An isoleucine in a surface loop, flanked by a glycine and an aspartate, is the landmark of this site on the target, UPF0235 protein SAMN02745221_00332 from Syntrophomonadaceae. All structures and binding outcomes here are computed, and none comes from an experiment.

Target sequence: MVRITEVDGRIRLNVKVLPRSSRNGIAGEEGETLKVKLNAPPVDGEANKALTAFLADMLGVPKKDVVIVKGETARHKVVEIRGIDALTCRQIIGQKITG

Starting minibinder, 89 residues: FFERFAKLSIAEAVEELQRQLRRNPDPEKAARRGSTMMLNIPNRAARRGEKVEFSSETLRDMRRVLRRARREGGFESPVFRLAEEYLNQ

The two are predicted to dock like this:
């Protein structure tokens, strides 16, 4: 199950990015990590931009409130999100993963 | 520091939701942000041992914003579906 931690109205989750996909989407879980497929080239700036835009759109928060805090040049990233609590984030993600 | 939303009272959070529903000119953004706030506020209140009941006006505004977003752009999002489920309970 994806680990979502919360401190002072910010949540963090581990994300594994799968670039060069036909579309953006949730690709399931790997341990406590959320897998996200992106229709983006495997160039750090482009993949990061696509990831933050996708998560902001999916979670209904402003793009500026989604920040990669670790792993900017790696496929395993830590993403910090403001404006949403952990339970709400889990509810939205659960819609996509089913299970 | 800047964890203002996390420190807002539930009443202040409801006021911010109402502002988004009435004053955001972008129908997609109003729908997305309003939907998340409407789901988030009850969850946050419950963690604090509080209850929230949205006014009939707020619920009507949320429905209006969702309908406008679908009509003007046909937007689909899991957060819209959750918000609609909340509105229909």

That isoleucine is target I84, and T36 and N40 on the binder's third helix lie against it. Along the same helix, R32 pairs with target D57, N43 hydrogen-bonds to target T88 and Q91, and R47 pairs with target E6. Binder P78, V79 and L82, on helix 5, meet the target helix around I92. Each candidate is built on and compared with the template, meaning the best design so far.

## Candidate 1: helices 3 and 5

R32L/P78Y/E85M is predicted to weaken binding greatly. Leucine cannot replace R32's salt bridge and backbone hydrogen bond to target D57, and tyrosine is much bulkier than the proline resting on target Q95 and K96. Binder E85 only grazes the target. The candidate has no reliable docked structure, so the lost charge pair is just one plausible cause.

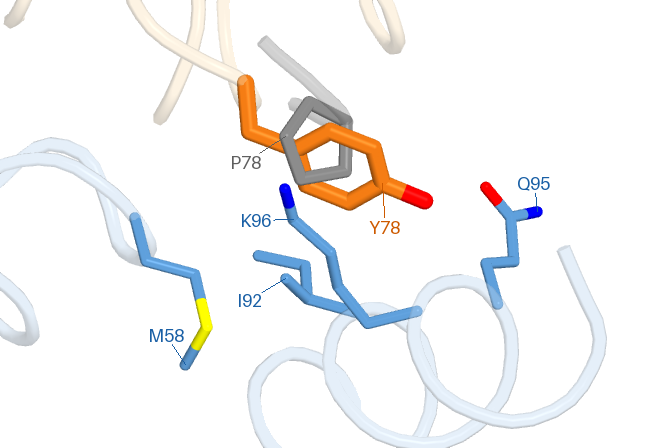
P78Y near target M58, I92, Q95 and K96, with the old side chain gray, the new one orange and target residues blue. Here and below, any dashes link polar atoms that lie close in one sampled model; a bond that most other predictions lack is treated as absent in the text.

## Candidate 2: an aromatic at 32

With E28Q/R32F, predicted affinity decreases sharply. Binder E28 has no lasting partner on the target, which points suspicion at position 32, where phenylalanine offers target D57 neither a charge nor a hydrogen-bond donor. Where the ring would settle is uncertain.

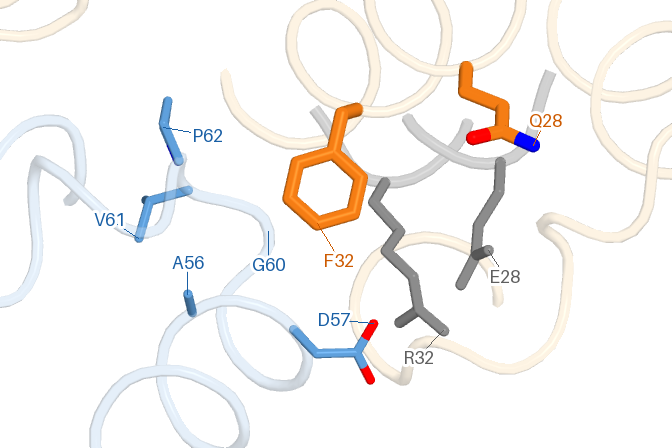
R32F and E28Q, shown with target A56, D57, G60, V61 and P62.

## Candidate 3: arginines to glutamines

R47Q/R81Q is expected to reduce affinity. Binder position 47 gives up its salt bridge to target E6 and merely brushes target D85, while binder R32 loses its hydrogen bond to the target D57 backbone. On helix 5, Q81 gains a hydrogen bond to target Q95, which apparently does not cover those losses.

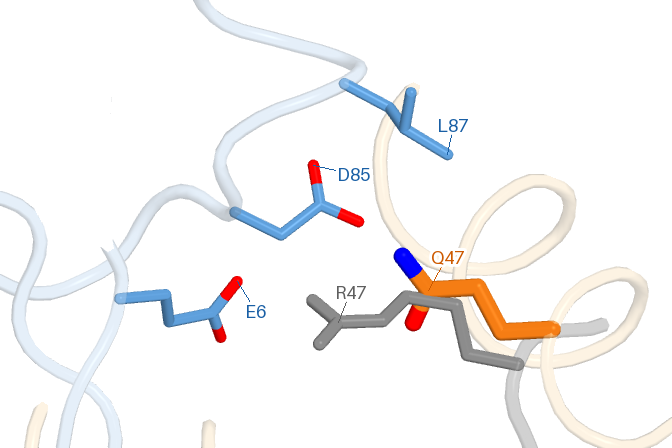
R47Q beside target E6, D85 and L87.

## Candidate 4: positions 33 and 81

R33V/R81Q is computed to be unfavorable. In the template, R33 leans on target P62, and valine may be too short to do the same. No dependable binding mode emerges to check that, and since R81Q also appears in the previous candidate, it could share the blame.

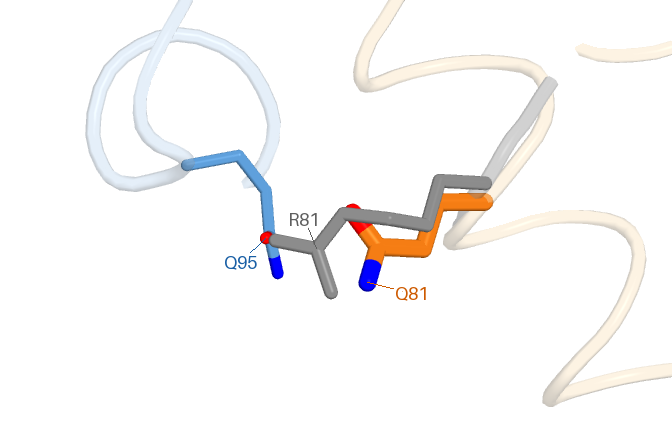
R81Q next to target Q95.

## Candidate 5: a charge reversal

R32E/S77T is predicted to weaken binding severely. Glutamate would face target D57 with a like charge, while binder S77, in a loop, only skims target D57 and M58. The complex cannot be placed with confidence, but leucine, phenylalanine and glutamate at 32 now all accompany large losses, suggesting that the arginine matters.

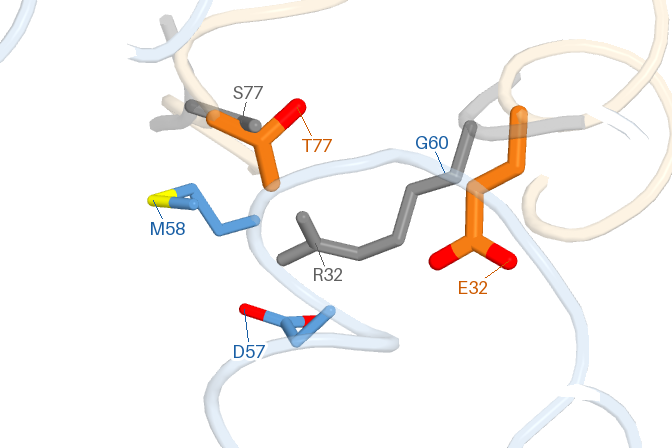
R32E and S77T with target D57, M58 and G60.

## Candidate 6: the N-terminus and position 44

Predicted affinity decreases with F2W/E3D/R44Q. All three original residues sit at the fringe: F2 by target R82, E3 by target R10 and R82, and R44 by target D85. Such faint contacts, with no trustworthy structure for the candidate, leave the loss unexplained.

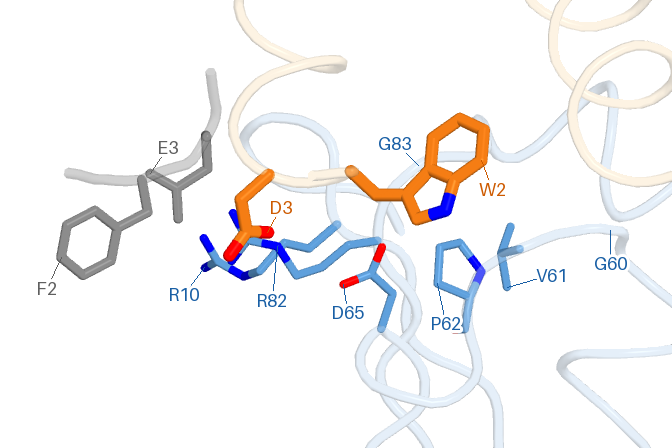
F2W and E3D laid onto the template's pose, near target R10, P62, D65 and R82.

## Candidate 7: three hydrophobic swaps

T36L/S77V/R81L is predicted to strengthen binding, and it becomes the template. L36 gives up threonine's hydrogen bonds to the backbone of target L59 and G60 but stays against target I84. V77 and L81 make no persistent contact. Elsewhere, binder N43 gains a hydrogen bond to target D85, binder N40 loses its bonds to target D85 and T88, and binder R32 loses its packing against target D57.

A better hydrophobic match between leucine and target I84 is a reasonable reading, although the three swaps are not separated.

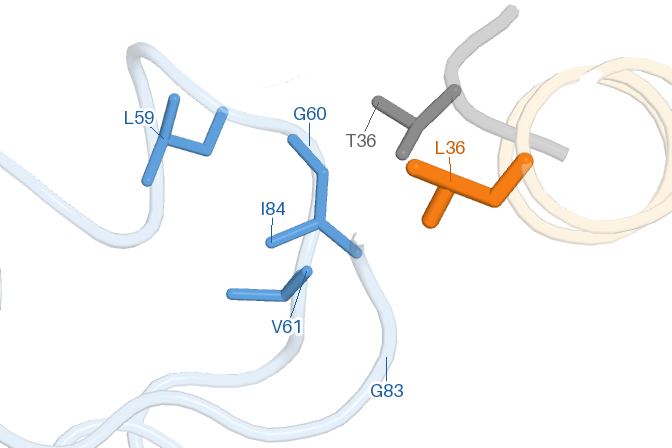
T36L among target L59, G60, V61, G83 and I84.

## Candidate 8: positions 2 and 36

F2Y/L36N is expected to reduce affinity substantially. In the new template, F2 lies against target P62, R82 and G83, and tyrosine adds a hydroxyl to that ring. Asparagine would put a polar amide against the hydrocarbon of target I84, which seems the larger mismatch, though the docking is too uncertain to confirm it.

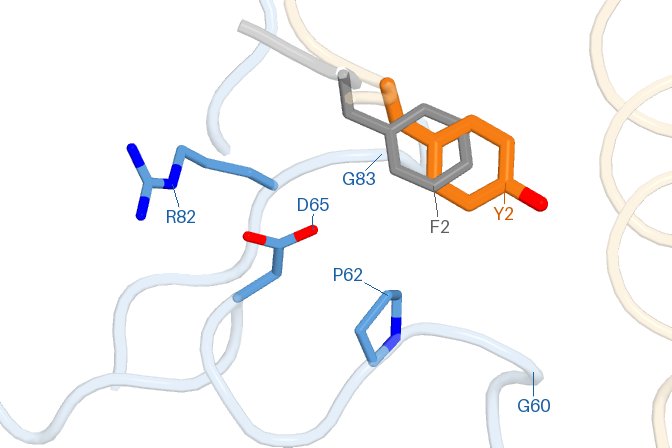
F2Y with target G60, P62, D65, R82 and G83.

## Candidate 9: position 2 and the asparagines

F2M/N40T/N43V is computed to be strongly unfavorable. Valine cannot keep N43's hydrogen bond to target D85, and methionine removes the ring lying by target P62. Threonine and valine are also beta-branched, which could destabilize helix 3. No convincing complex is available to distinguish these explanations.

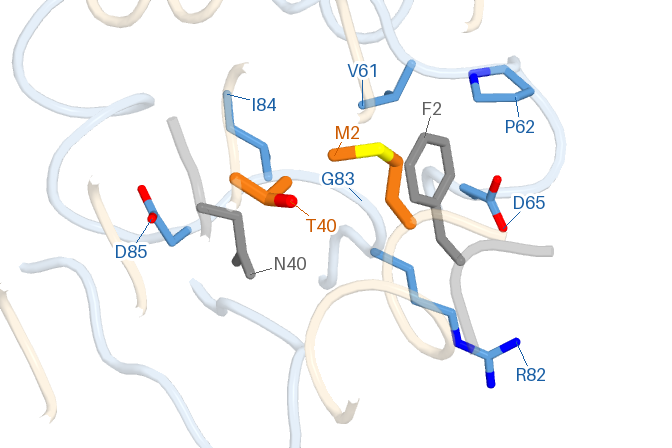
F2M and N40T superposed on the template's pose, with target P62, R82, I84 and D85.

## Candidate 10: positions 2 and 42

With F2H/P42R, predicted affinity increases, and both swaps join the template. H2 stays against target R82 and G83 and adds a hydrogen bond to target D65, which phenylalanine cannot make. Binder N40 and N43 gain hydrogen bonds to target D85 and T88, respectively.

R42 has no stable target contact, but removing a proline may regularize helix 3 and so position the nearby asparagines. Either swap could be responsible.

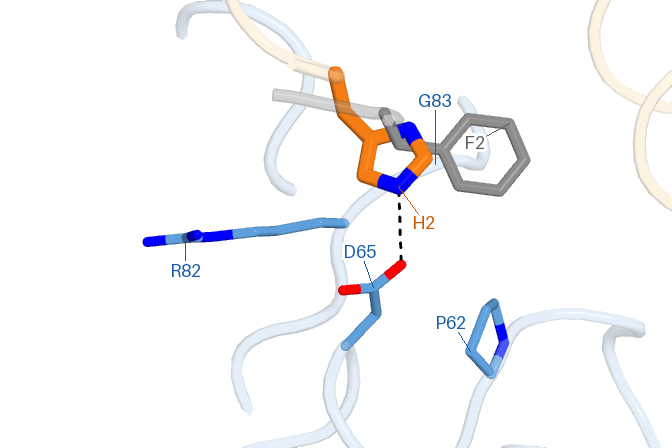
F2H beside target P62, D65, R82 and G83.

## Candidate 11: two reversions and an alanine

H2F/G34A/L36T is predicted to weaken binding markedly. T36 recovers a hydrogen bond to the target L59 backbone, but neither F2 nor A34 holds a target contact. Binder E3 loses a salt bridge to target R10, and binder N40 and N43 both let go of target D85. New contacts to target P62, G83 and T88 apparently cannot make up for that polar network.

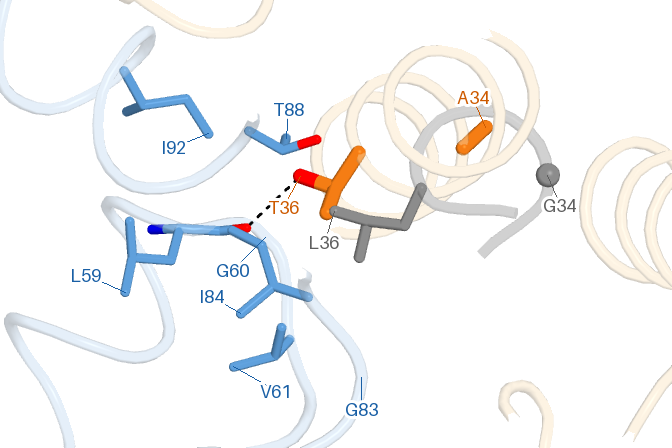
L36T and G34A, with target residues including L59, G60, I84 and T88.

## Candidate 12: positions 2 and 75

H2Y/F75G leaves predicted affinity essentially unchanged, so the template stays. Y2 keeps contact with target G83 without bonding to target D65, and binder loop position 75 is off the interface before and after. This suggests that histidine's hydrogen bond is dispensable, and it hints that L36N is the costlier swap in candidate 8.

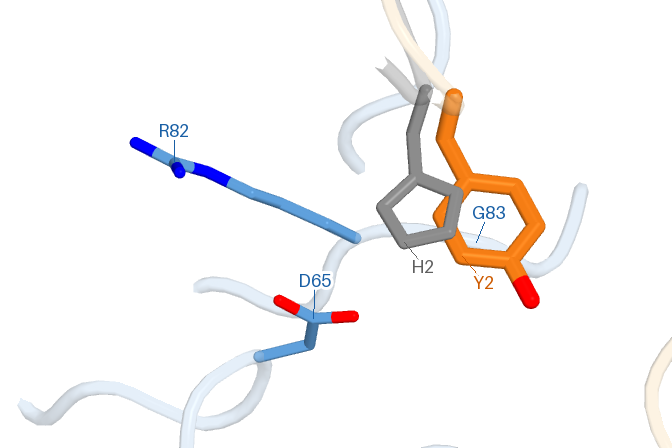
H2Y near target D65, R82 and G83.

## Candidate 13: polar for polar

Predicted affinity decreases steeply with E3D/R32K/N40H. The binder docks differently, and the shorter D3 lacks E3's salt bridges to target R10 and R82. H40 leaves target D85 for target I84 and the L59 backbone, while K32 still pairs with target D57. Preserving charge seems insufficient when reach and shape change.

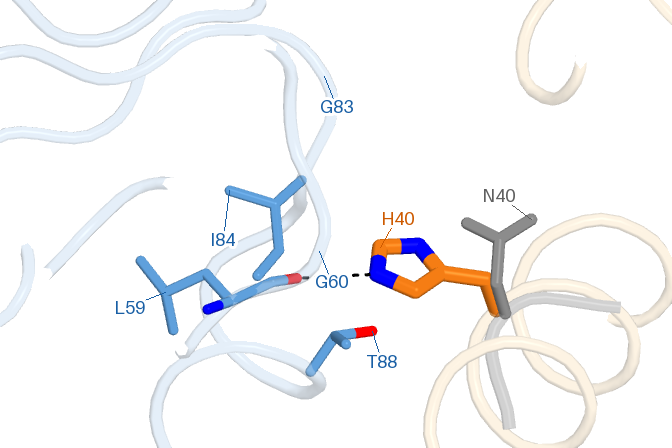
N40H with the old binder laid onto the new pose, among target L59, G60, G83, I84 and T88.

## Candidate 14: positions 3, 43 and 47

E3I/N43Q/R47L is expected to reduce affinity greatly. The hydrophobic swaps remove the charges through which E3 pairs with target R10 and R82, and R47 with target E6. Glutamine may also overshoot target D85 and T88, the hydrogen-bond partners of N43. This is inferred from the template, since the candidate's own placement is unreliable.

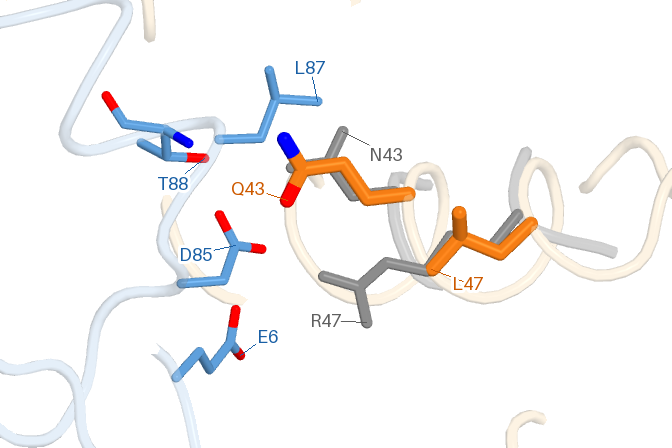
N43Q and R47L overlaid on the template's pose, with target E6, D85, L87 and T88.

## Candidate 15: shorter side chains

E3N/L36V is computed to be highly unfavorable. Neutral N3 makes only glancing contact with target R10 and R82, and binder H2 comes away from target R82 too. V36 still touches target I84, and binder V79 gains contact with target I92. The lost salt bridges are the most visible explanation, although valine may also fill leucine's space less well.

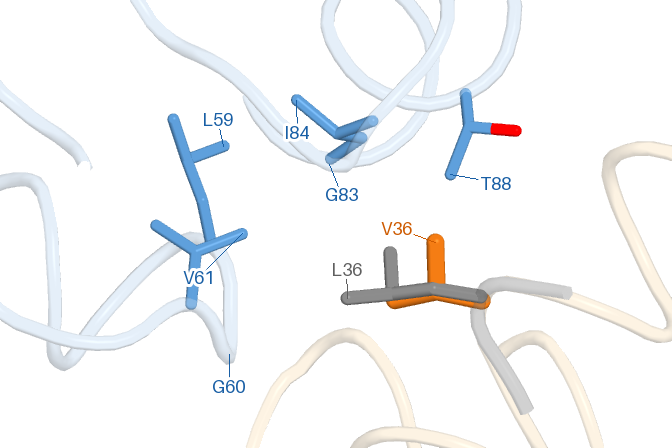
L36V with target L59, G60, V61, G83, I84 and T88.

## Candidate 16: positions 35 and 76

S35A/E76N is expected to enhance affinity, and both swaps are carried forward. Neither position engages the target steadily before or after, so contacts do not explain the gain. Alanine's high helix propensity might steady helix 3 next to L36, but the loss of a negative charge from the binder loop could matter as well.

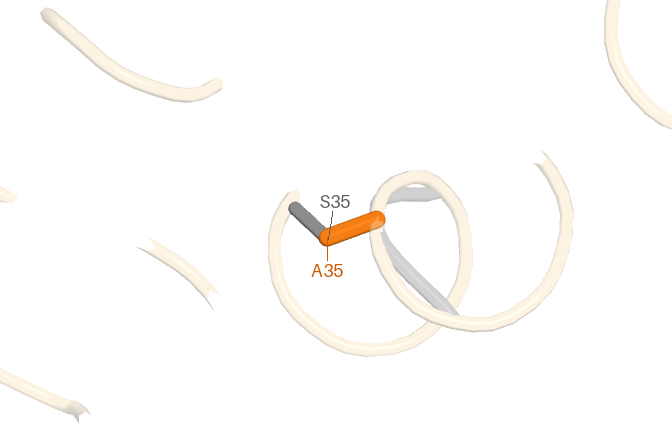
S35A, with no target residue close enough to be drawn.

## Candidate 17: helix 1 and position 39

A6K/K7G/L39I is predicted to weaken binding by a wide margin. The original contacts are sparse: A6 grazes target G9, L39 grazes target D85 and T88, and K7 has no regular partner. Glycine in helix 1 or a beta-branched residue in helix 3 might disturb the binder itself, but there is no well-defined complex to inspect.

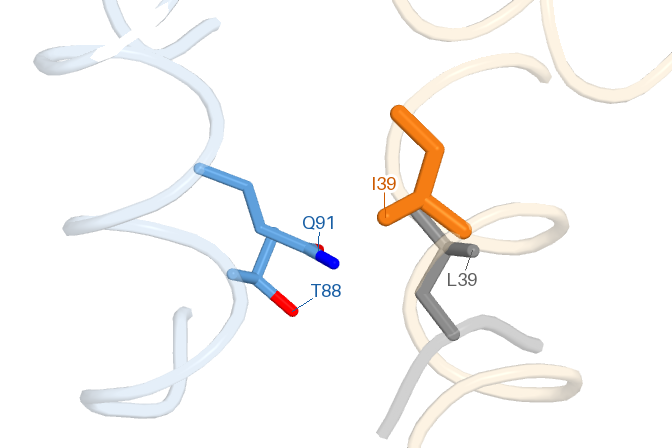
L39I beside target T88 and Q91.

## Candidate 18: positions 40 and 85

With N40Q/E85R, predicted affinity decreases sharply. Q40 spreads over target I84, D85 and T88 and bonds to the D85 backbone, while binder R85 hydrogen-bonds to target Q95. Meanwhile, binder N43 trades its bond to target D85 for one to Q91, and binder P78 moves from target I92 to M58. The new contacts may come at the price of a better overall arrangement.

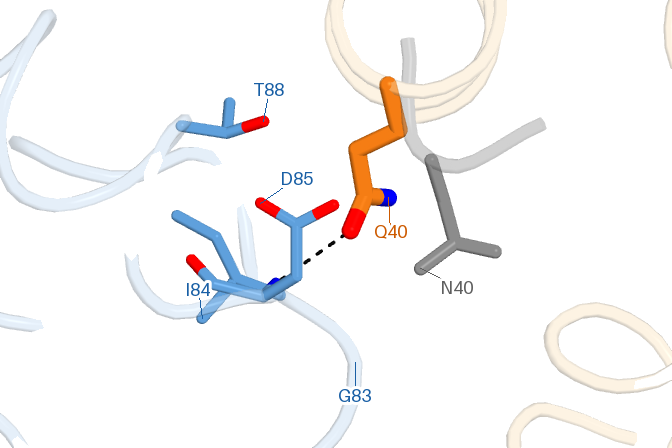
N40Q among target G83, I84, D85 and T88.

## Candidate 19: position 39 and helix 4

L39I/R71A/E72K is computed to be very unfavorable. I39 rests against target T88, which leucine only brushes, and binder positions 71 and 72 remain off the interface. These contacts do not account for the drop. L39I recurs from candidate 17 and is therefore suspect, but it is never tested alone.

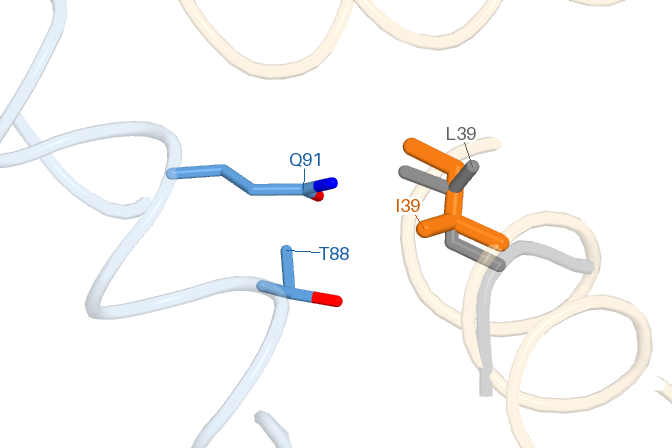
L39I shown with target T88 and Q91.

## What this target wants from a binder

The best design is candidate 16, which carries F2H/S35A/T36L/P42R/E76N/S77V/R81L. It is predicted to bind far better than the start, and its interface is modelled with confidence.

Final sequence: FHERFAKLSIAEAVEELQRQLRRNPDPEKAARRGALMMLNIRNRAARRGEKVEFSSETLRDMRRVLRRARREGGFNVPVFLLAEEYLNQ

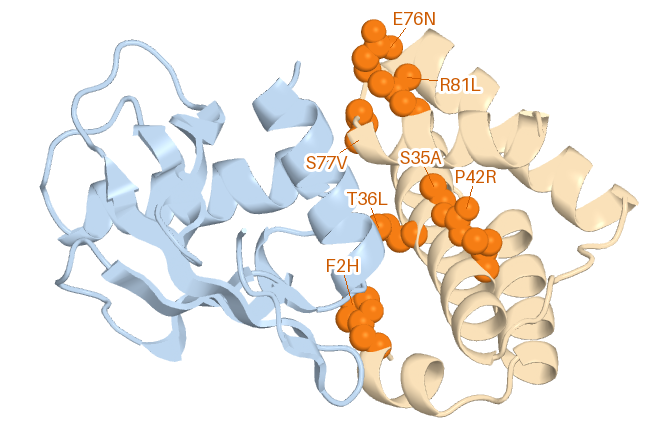
The whole final complex, with the target pale blue, the binder pale orange and side chains that differ from the start as orange spheres.

The predictions favor a helix 3 with a hydrophobic center and polar flanks. Binder L36 covers target I84, with R32 pairing with target D57 on one side. On the other, the short amides of N40 and N43 hydrogen-bond to target D85, and N43 also reaches target T88. Alanine at 35 and arginine in place of proline at 42 accompany predicted gains, possibly by supporting this helix.

On helix 1, the predictions favor glutamate at 3, with the charge and length to meet target R82. Histidine suits position 2 beside target D65, R82 and G83, and tyrosine appears tolerated. On helix 5, the final design keeps nonpolar P78 and L82 against target I92, although L82 is never varied.

The predictions disfavor designs that replace R32 or R47, shorten or neutralize E3, make position 36 smaller or polar, alter N40 or N43, or put isoleucine at 39. Every candidate combines swaps, so these preferences are inferences, best supported where several different replacements point the same way.